Interviewer: How does a nanobody grip a site that mixes positive charges, greasy side chains and strand backbone? The target is the C-terminal domain of a Lactobacillus beta-galactosidase.

The target sequence is: MPNLAKFNSRVSIQIRKNKLEKYWFVQNFSDKEEKIELSCELVNLLEDVKDKGTVSLKPFESKVYTLCR

The starting nanobody is: QVQLVESGGGLVQAGGSLTLSCVASGRTRAISTMGWFRQAPGKEREFVAAIRLSDGATNYADSVKGRFTISRDDAKNTVYLQMNSLKPEETAVYYCAASYPDELLRDEDDYAYWGQGTQVTVSS

Predicted complex (target, then binder):
């Protein structure tokens, strides 16, 4: 199953899901660039692209992921 | 990147008590949720309890509420499951699990790391 990893407690990951859809809300609450790791390719909803592997978050940046169709 | 090792399983008589331990090692700093699952022979693995490490909030399966308690010792990177008033149907392999979301996760698919499991056998 798709999962997101973080390396710092100042990054928050929240999950919202129902029987059909799953969303990851990722927020960087630090003043430094932080990274997350995606276990598989996911749709980056805010940027309308697909991300995979290691992804960077700028200070205070948010990203929203969902499953690929 | 994170290893989980359960201990404390064994044979106990019905009505008895047992405490399970789960020690986390490796890159544990960003782990935000830990929990316990169990799998009885011939059954699917089921949720037992979870603890959110940021604030210590807990959540339990209905079948164990009032009898089981999940707790932690942050200094030892250890989570415990205190099981009281054990019933024979609670015979199972008990698994520790950990994940990154800062939520009380009940779905096994949301957990990133799993221990090897520890056998609990409750005899009548």

Designer: Every structure and binding effect here is a computed prediction, not a measurement. Numbering runs sequentially along each chain, without an antibody scheme. The nanobody's CDR1 meets the target loop around Lys6, Phe7 and Asn8, while CDR3 reaches the strand running from Ser12 to Lys17. Each design is compared with the template, the best one so far.

Interviewer: Binder Ala30 in CDR1 rests on target Lys6, Phe7 and Asn8, and Pro101 in CDR3 on target Ile13 and Ile15. Is Ala30Tyr+Pro101Leu harmful or helpful?

Designer: Very harmful, the prediction suggests. No reliable pose emerges. Both substitutions add bulk and may crowd the interface, but neither can be blamed individually.

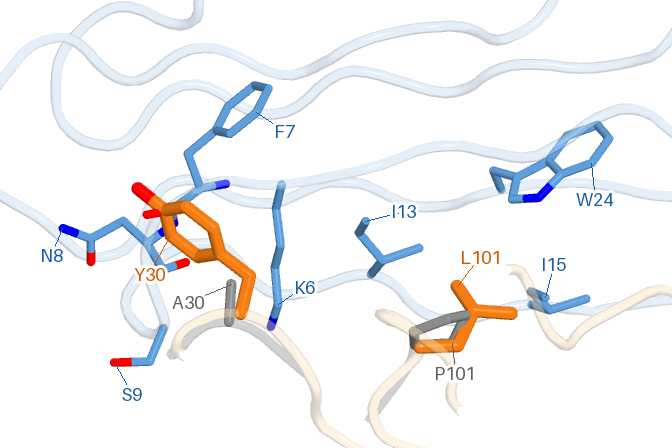
Ala30Tyr+Pro101Leu overlaid on the template pose near target Phe7, Ile13 and Ile15, with old side chains gray, new ones orange and target residues blue. In every panel, a dashed line is a polar contact in that particular model; the discussion ignores those that don't recur across predictions.

Interviewer: Binder Tyr100 in CDR3 lies against target Ala5 and Lys6. Does Tyr100Arg improve complementarity?

Designer: No, predicted binding worsens sharply, and the complex cannot be placed with confidence. Losing the ring and adding a positive charge near target Lys6 could both contribute.

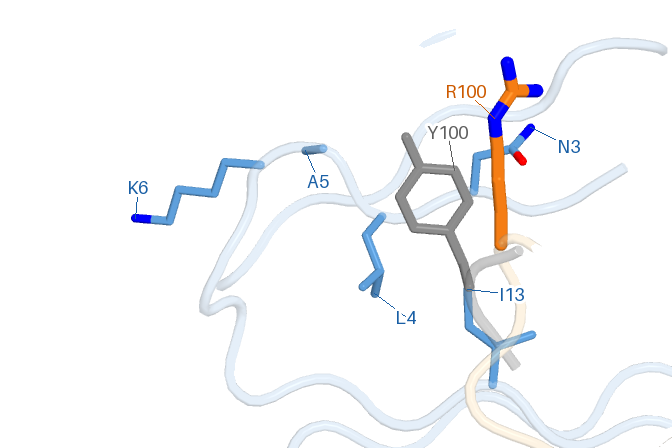
Tyr100Arg with target Leu4, Ala5, Lys6 and Ile13.

Interviewer: Binder Asp107 in CDR3 forms a salt bridge with target Lys17. Would dropping Asp107Gln from the panel mean missing a better binder?

Designer: No, expected binding declines steeply, leaving no dependable pose. Glutamine can hydrogen-bond but is neutral, so the lysine probably needs a charged partner.

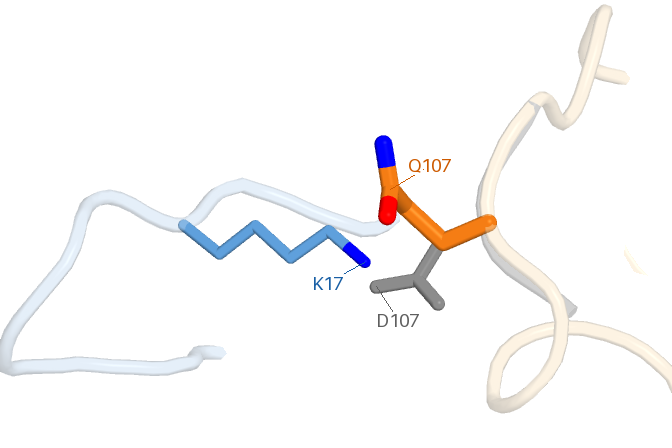
Asp107Gln overlaid on the template pose beside target Lys17.

Interviewer: Back to binder Pro101, on the two isoleucines. Nearby Glu103 touches target Gln14 and Ile15, hydrogen-bonds to the Ile15 backbone and pairs with Arg16. Where does Pro101Ser+Glu103Asp land relative to the template?

Designer: Above it in predicted binding, so it becomes the template. Ser101 hydrogen-bonds to the target's Ile13 backbone and rests on Ile15. The shorter Asp103 keeps the backbone bond and salt bridge. Binder Tyr100 gains contact with target Leu4, Ile13 and the Lys6 backbone, while Ala30 loses its contacts. CDR3 may fit the strand better, though the credit belongs to the pair.

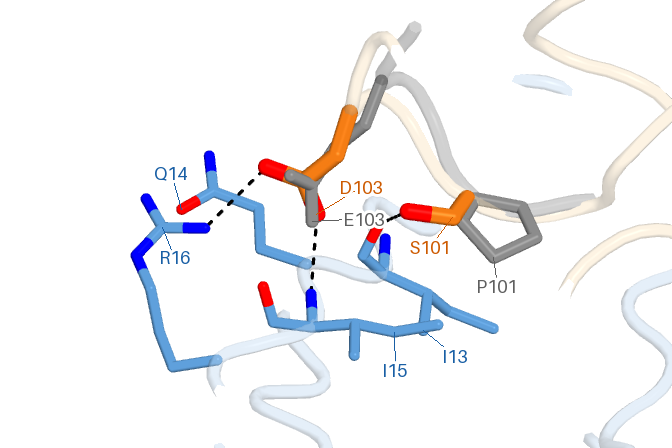
Pro101Ser+Glu103Asp with target Ile13, Gln14, Ile15 and Arg16.

Interviewer: Binder Leu105 in CDR3 only grazes target Ile15. Is Leu105Phe a poorer binder than the template?

Designer: Yes, far poorer by prediction, with no convincing pose. A light contact need not mean spare room: the ring may crowd the target or disturb CDR3 itself.

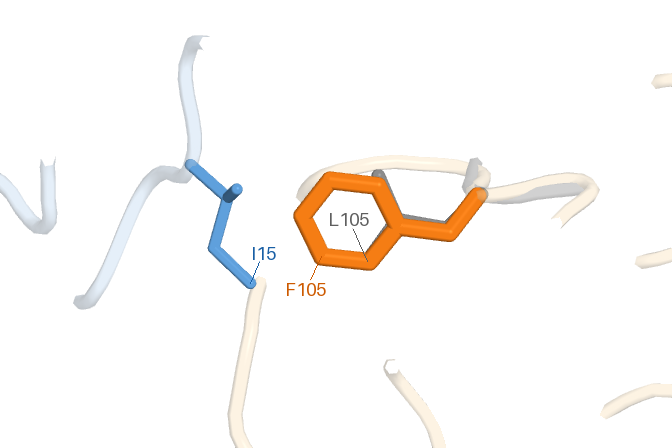
Leu105Phe overlaid on the template pose beside target Ile15.

Interviewer: Binder Arg29 in CDR1 leans on target Asn8. Should Arg29Asp go into affinity maturation?

Designer: Yes, it boosts modelled binding and joins the template. Asp29 keeps the Asn8 contact and adds a main-chain hydrogen bond with target Ser9, and binder Ala30 regains target Phe7. Removing a long, positive side chain may help CDR1 settle against this basic site.

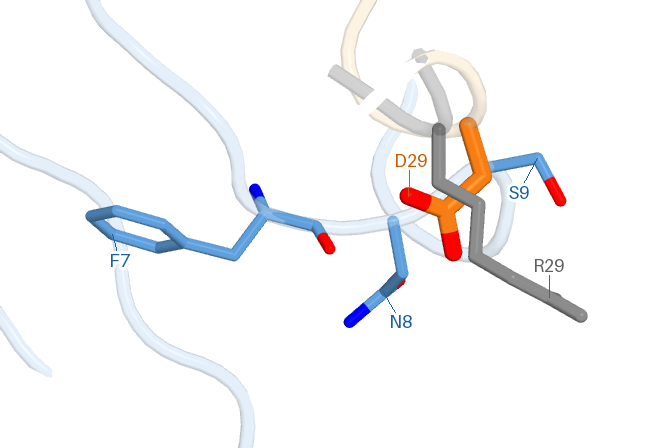
Arg29Asp with target Phe7, Asn8 and Ser9.

Interviewer: Binder Ser101 bonds to the target's Ile13 backbone and touches Ile15. Is Ser101Thr helpful or harmful?

Designer: Harmful, according to the prediction. Thr101 still touches Ile15 but loses the hydrogen bond. Its extra methyl group probably keeps the hydroxyl from lining up with the strand.

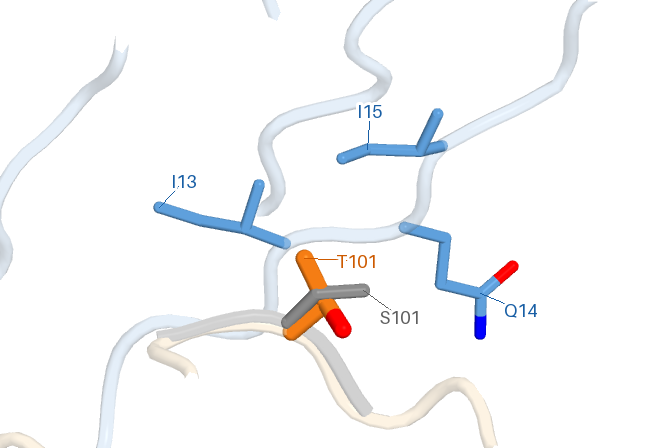
Ser101Thr with target Ile13, Gln14 and Ile15.

Interviewer: Binder Ser32 in CDR1 hydrogen-bonds to target Lys6. Does Ser32Trp make a better fit?

Designer: No, computed binding is much worse. Trp32 spreads over target Lys6 through Ser9 and bonds to the Lys6 backbone, and binder Asp102 gains a salt bridge to that lysine. But binder Asp29 shifts to target Phe7, leaving Asn8 and Ser9, and Asp102 loses its bond to target Ser12. The large ring seems to make its contacts by displacing its neighbors.

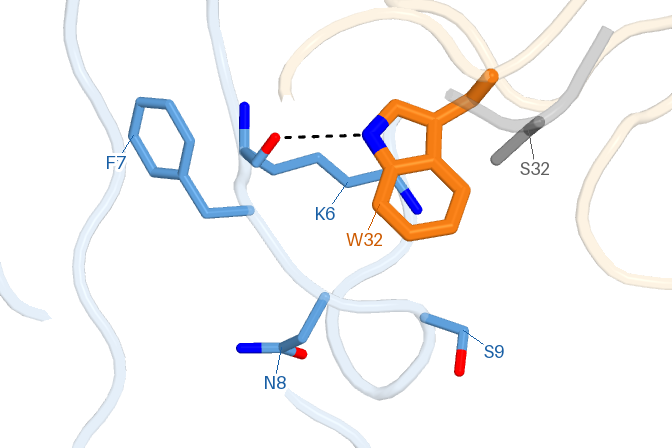
Ser32Trp with target Lys6, Phe7, Asn8 and Ser9.

Interviewer: In this template, binder Tyr100 nestles among target Leu4, Ile13, Ile15 and Trp24, and hydrogen-bonds to Trp24. If I drop Tyr100Phe, do I miss a better binder?

Designer: No, it is expected to bind about the same, so tyrosine stays. Phe100 lies against target Ala5 and Lys6 instead, and binder Asp110 loses touch with target Ile15. The hydroxyl appears dispensable, perhaps because the ring has another place to rest.

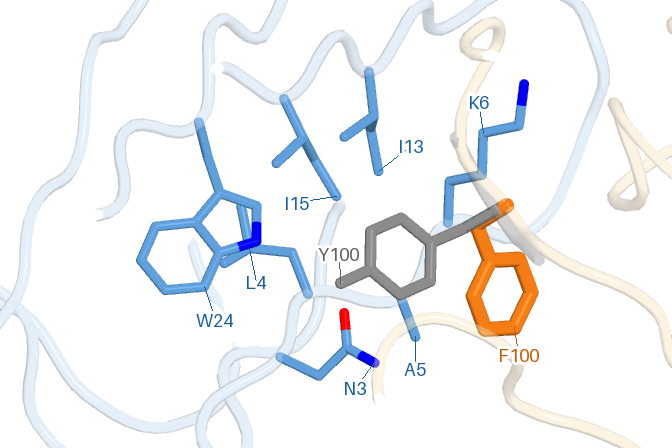
Tyr100Phe with target Leu4, Ala5, Lys6, Ile13, Ile15 and Trp24.

Interviewer: Binder Arg27 in CDR1 lies on target Phe7. Where does Arg27Lys land?

Designer: On par in the prediction, so the template is unchanged. Lys27 makes no lasting target contact, which suggests that the arginine's contact contributes little.

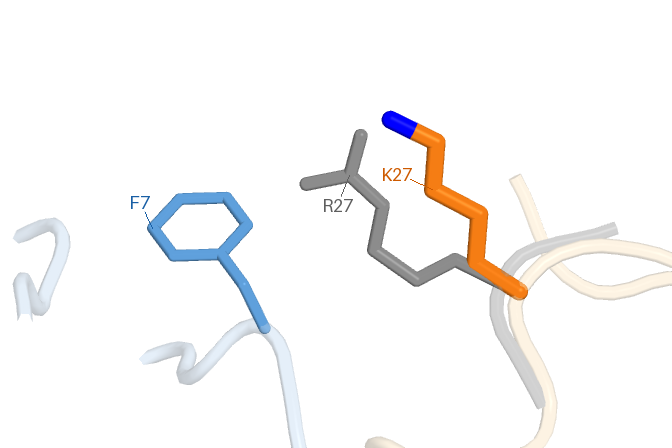
Arg27Lys with target Phe7.

Interviewer: Binder Asp110 in CDR3 touches target Ile15 and forms salt bridges with Lys17 and Lys22. Is Asp110Glu a poorer binder?

Designer: Yes, its predicted binding is far weaker. Yet Glu110 keeps all those interactions and adds packing against Lys17, so the contacts don't explain the loss. The extra methylene might strain the loop.

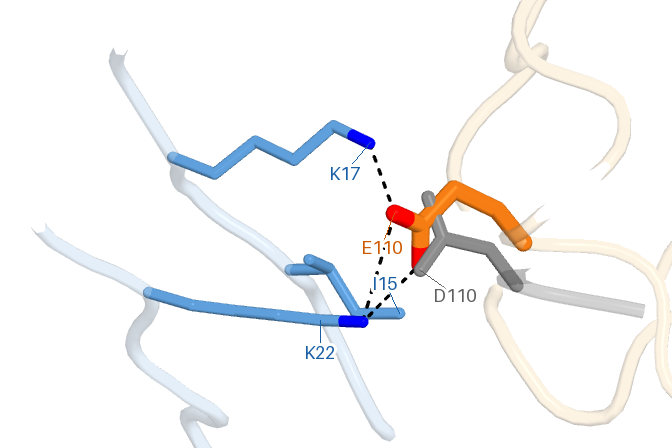
Asp110Glu with target Ile15, Lys17 and Lys22.

Interviewer: Return to binder Leu105 and its faint contact with target Ile15. Should Leu105Trp go into maturation?

Designer: No, it severely undermines modelled binding, and no trustworthy pose remains. Together with the phenylalanine result, that suggests this position cannot house an aromatic ring.

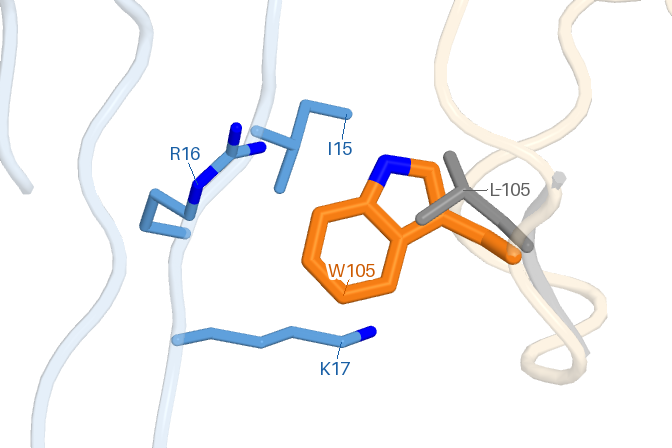
Leu105Trp overlaid on the template pose near target Ile15, Arg16 and Lys17.

Interviewer: Binder Arg27 still rests on target Phe7, and Tyr100 in the hydrophobic patch by target Trp24. Is Arg27Lys+Tyr100Leu harmful or helpful?

Designer: Harmful, by the prediction. Lys27 again has no stable contact, and Leu100 moves to target Ala5 and Lys6. Binder Asp110 loses target Ile15, though Asp29 gains hydrogen bonds to target Ser9. Since Arg27Lys alone is roughly neutral, leucine is the likelier cause. It touches the same residues as phenylalanine, but perhaps a flat ring covers them better.

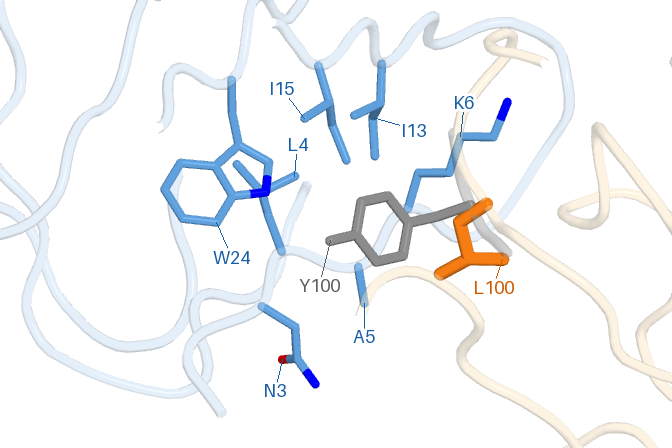
The Tyr100Leu substitution with target Leu4, Ala5, Lys6, Ile13, Ile15 and Trp24.

Interviewer: Consider binder Ser32 again, with its hydrogen bond to target Lys6. Does Ser32Ala improve complementarity?

Designer: No, predicted binding worsens, though less than with tryptophan. Ala32 only brushes Lys6. Small size alone seems insufficient, and the hydroxyl probably matters too.

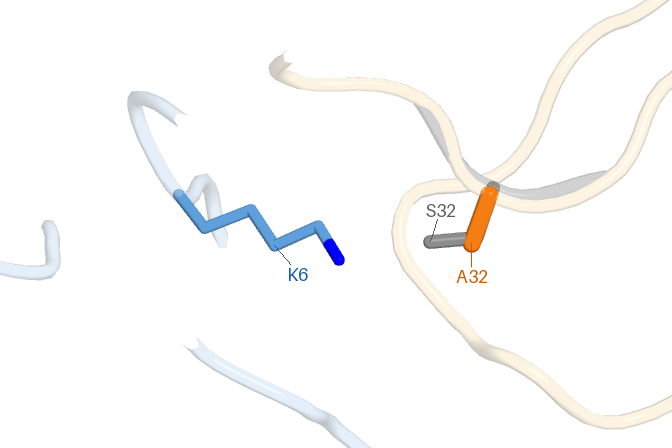
Ser32Ala with target Lys6.

Interviewer: Binder Asp29 touches target Asn8 and pairs with the Ser9 main chain. Would leaving out Asp29Asn cost me a better binder?

Designer: No, computed binding is about the same, and aspartate stays. Asn29 keeps Asn8 and bonds to the target's Phe7 backbone instead of Ser9, while binder Ala30 loses Phe7. So the earlier gain probably owes more to replacing arginine with something short and polar than to the negative charge.

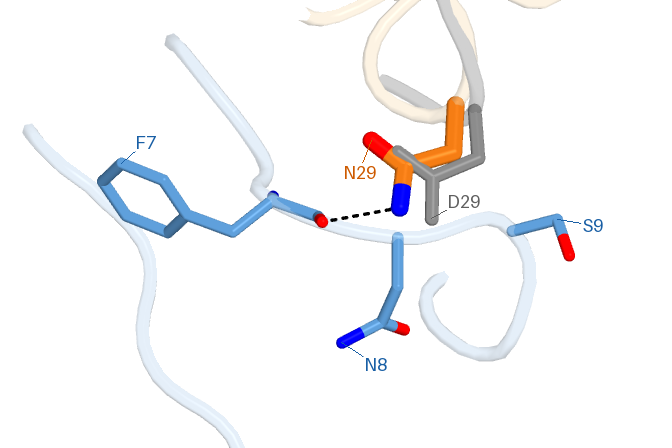
Asp29Asn with target Phe7, Asn8 and Ser9.

Interviewer: Binder Asp102 in CDR3 hydrogen-bonds to target Ser12 and pairs backbone to backbone with Ile13. Where does Asp102Pro land?

Designer: Far below the template in predicted binding, without a credible pose. Proline has neither a backbone NH nor a polar side chain, and it restricts the loop's shape, so it likely breaks the pairing with the strand.

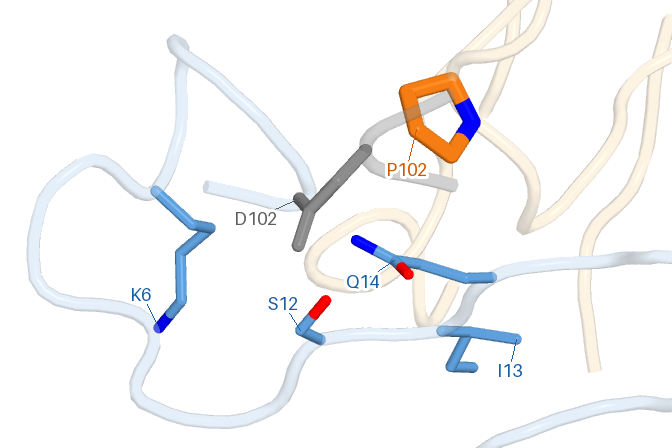
Asp102Pro with target Lys6, Ser12, Ile13 and Gln14.

Interviewer: Which design comes out best overall?

Designer: Arg29Asp+Pro101Ser+Glu103Asp, which has a confidently modelled interface and is predicted to bind better than the starting nanobody.

Its sequence is: QVQLVESGGGLVQAGGSLTLSCVASGRTDAISTMGWFRQAPGKEREFVAAIRLSDGATNYADSVKGRFTISRDDAKNTVYLQMNSLKPEETAVYYCAASYSDDLLRDEDDYAYWGQGTQVTVSS

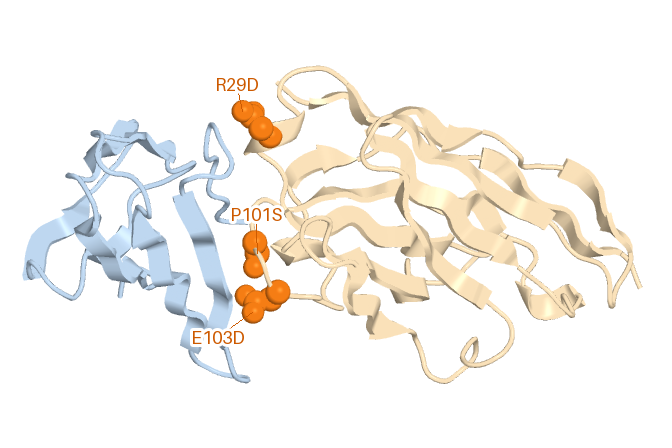
The whole final complex, with the target pale blue, the binder pale orange and the side chains that differ from the start as orange spheres.

Interviewer: What does this target want from a binder?

Designer: The predictions favor an acidic CDR3 fitted closely to the target strand. Binder Asp103 pairs with target Arg16, Asp107 with Lys17, and Asp110 with Lys17 and Lys22. Position 107 appears to need its charge, and 110 the short reach of aspartate. Binder Ser101 and Asp102 hydrogen-bond to the target's Ile13 backbone, and position 100 prefers an aromatic ring, either tyrosine or phenylalanine.

In CDR1, they favor serine at 32 for target Lys6 and a short polar residue at 29 beside target Asn8, while 27 accepts arginine or lysine. They argue against arginine or leucine at 100, threonine at 101, proline at 102, aromatic rings at 105, and both tryptophan and alanine at 32. Across this site, well-placed short polar side chains are predicted to serve better than added bulk.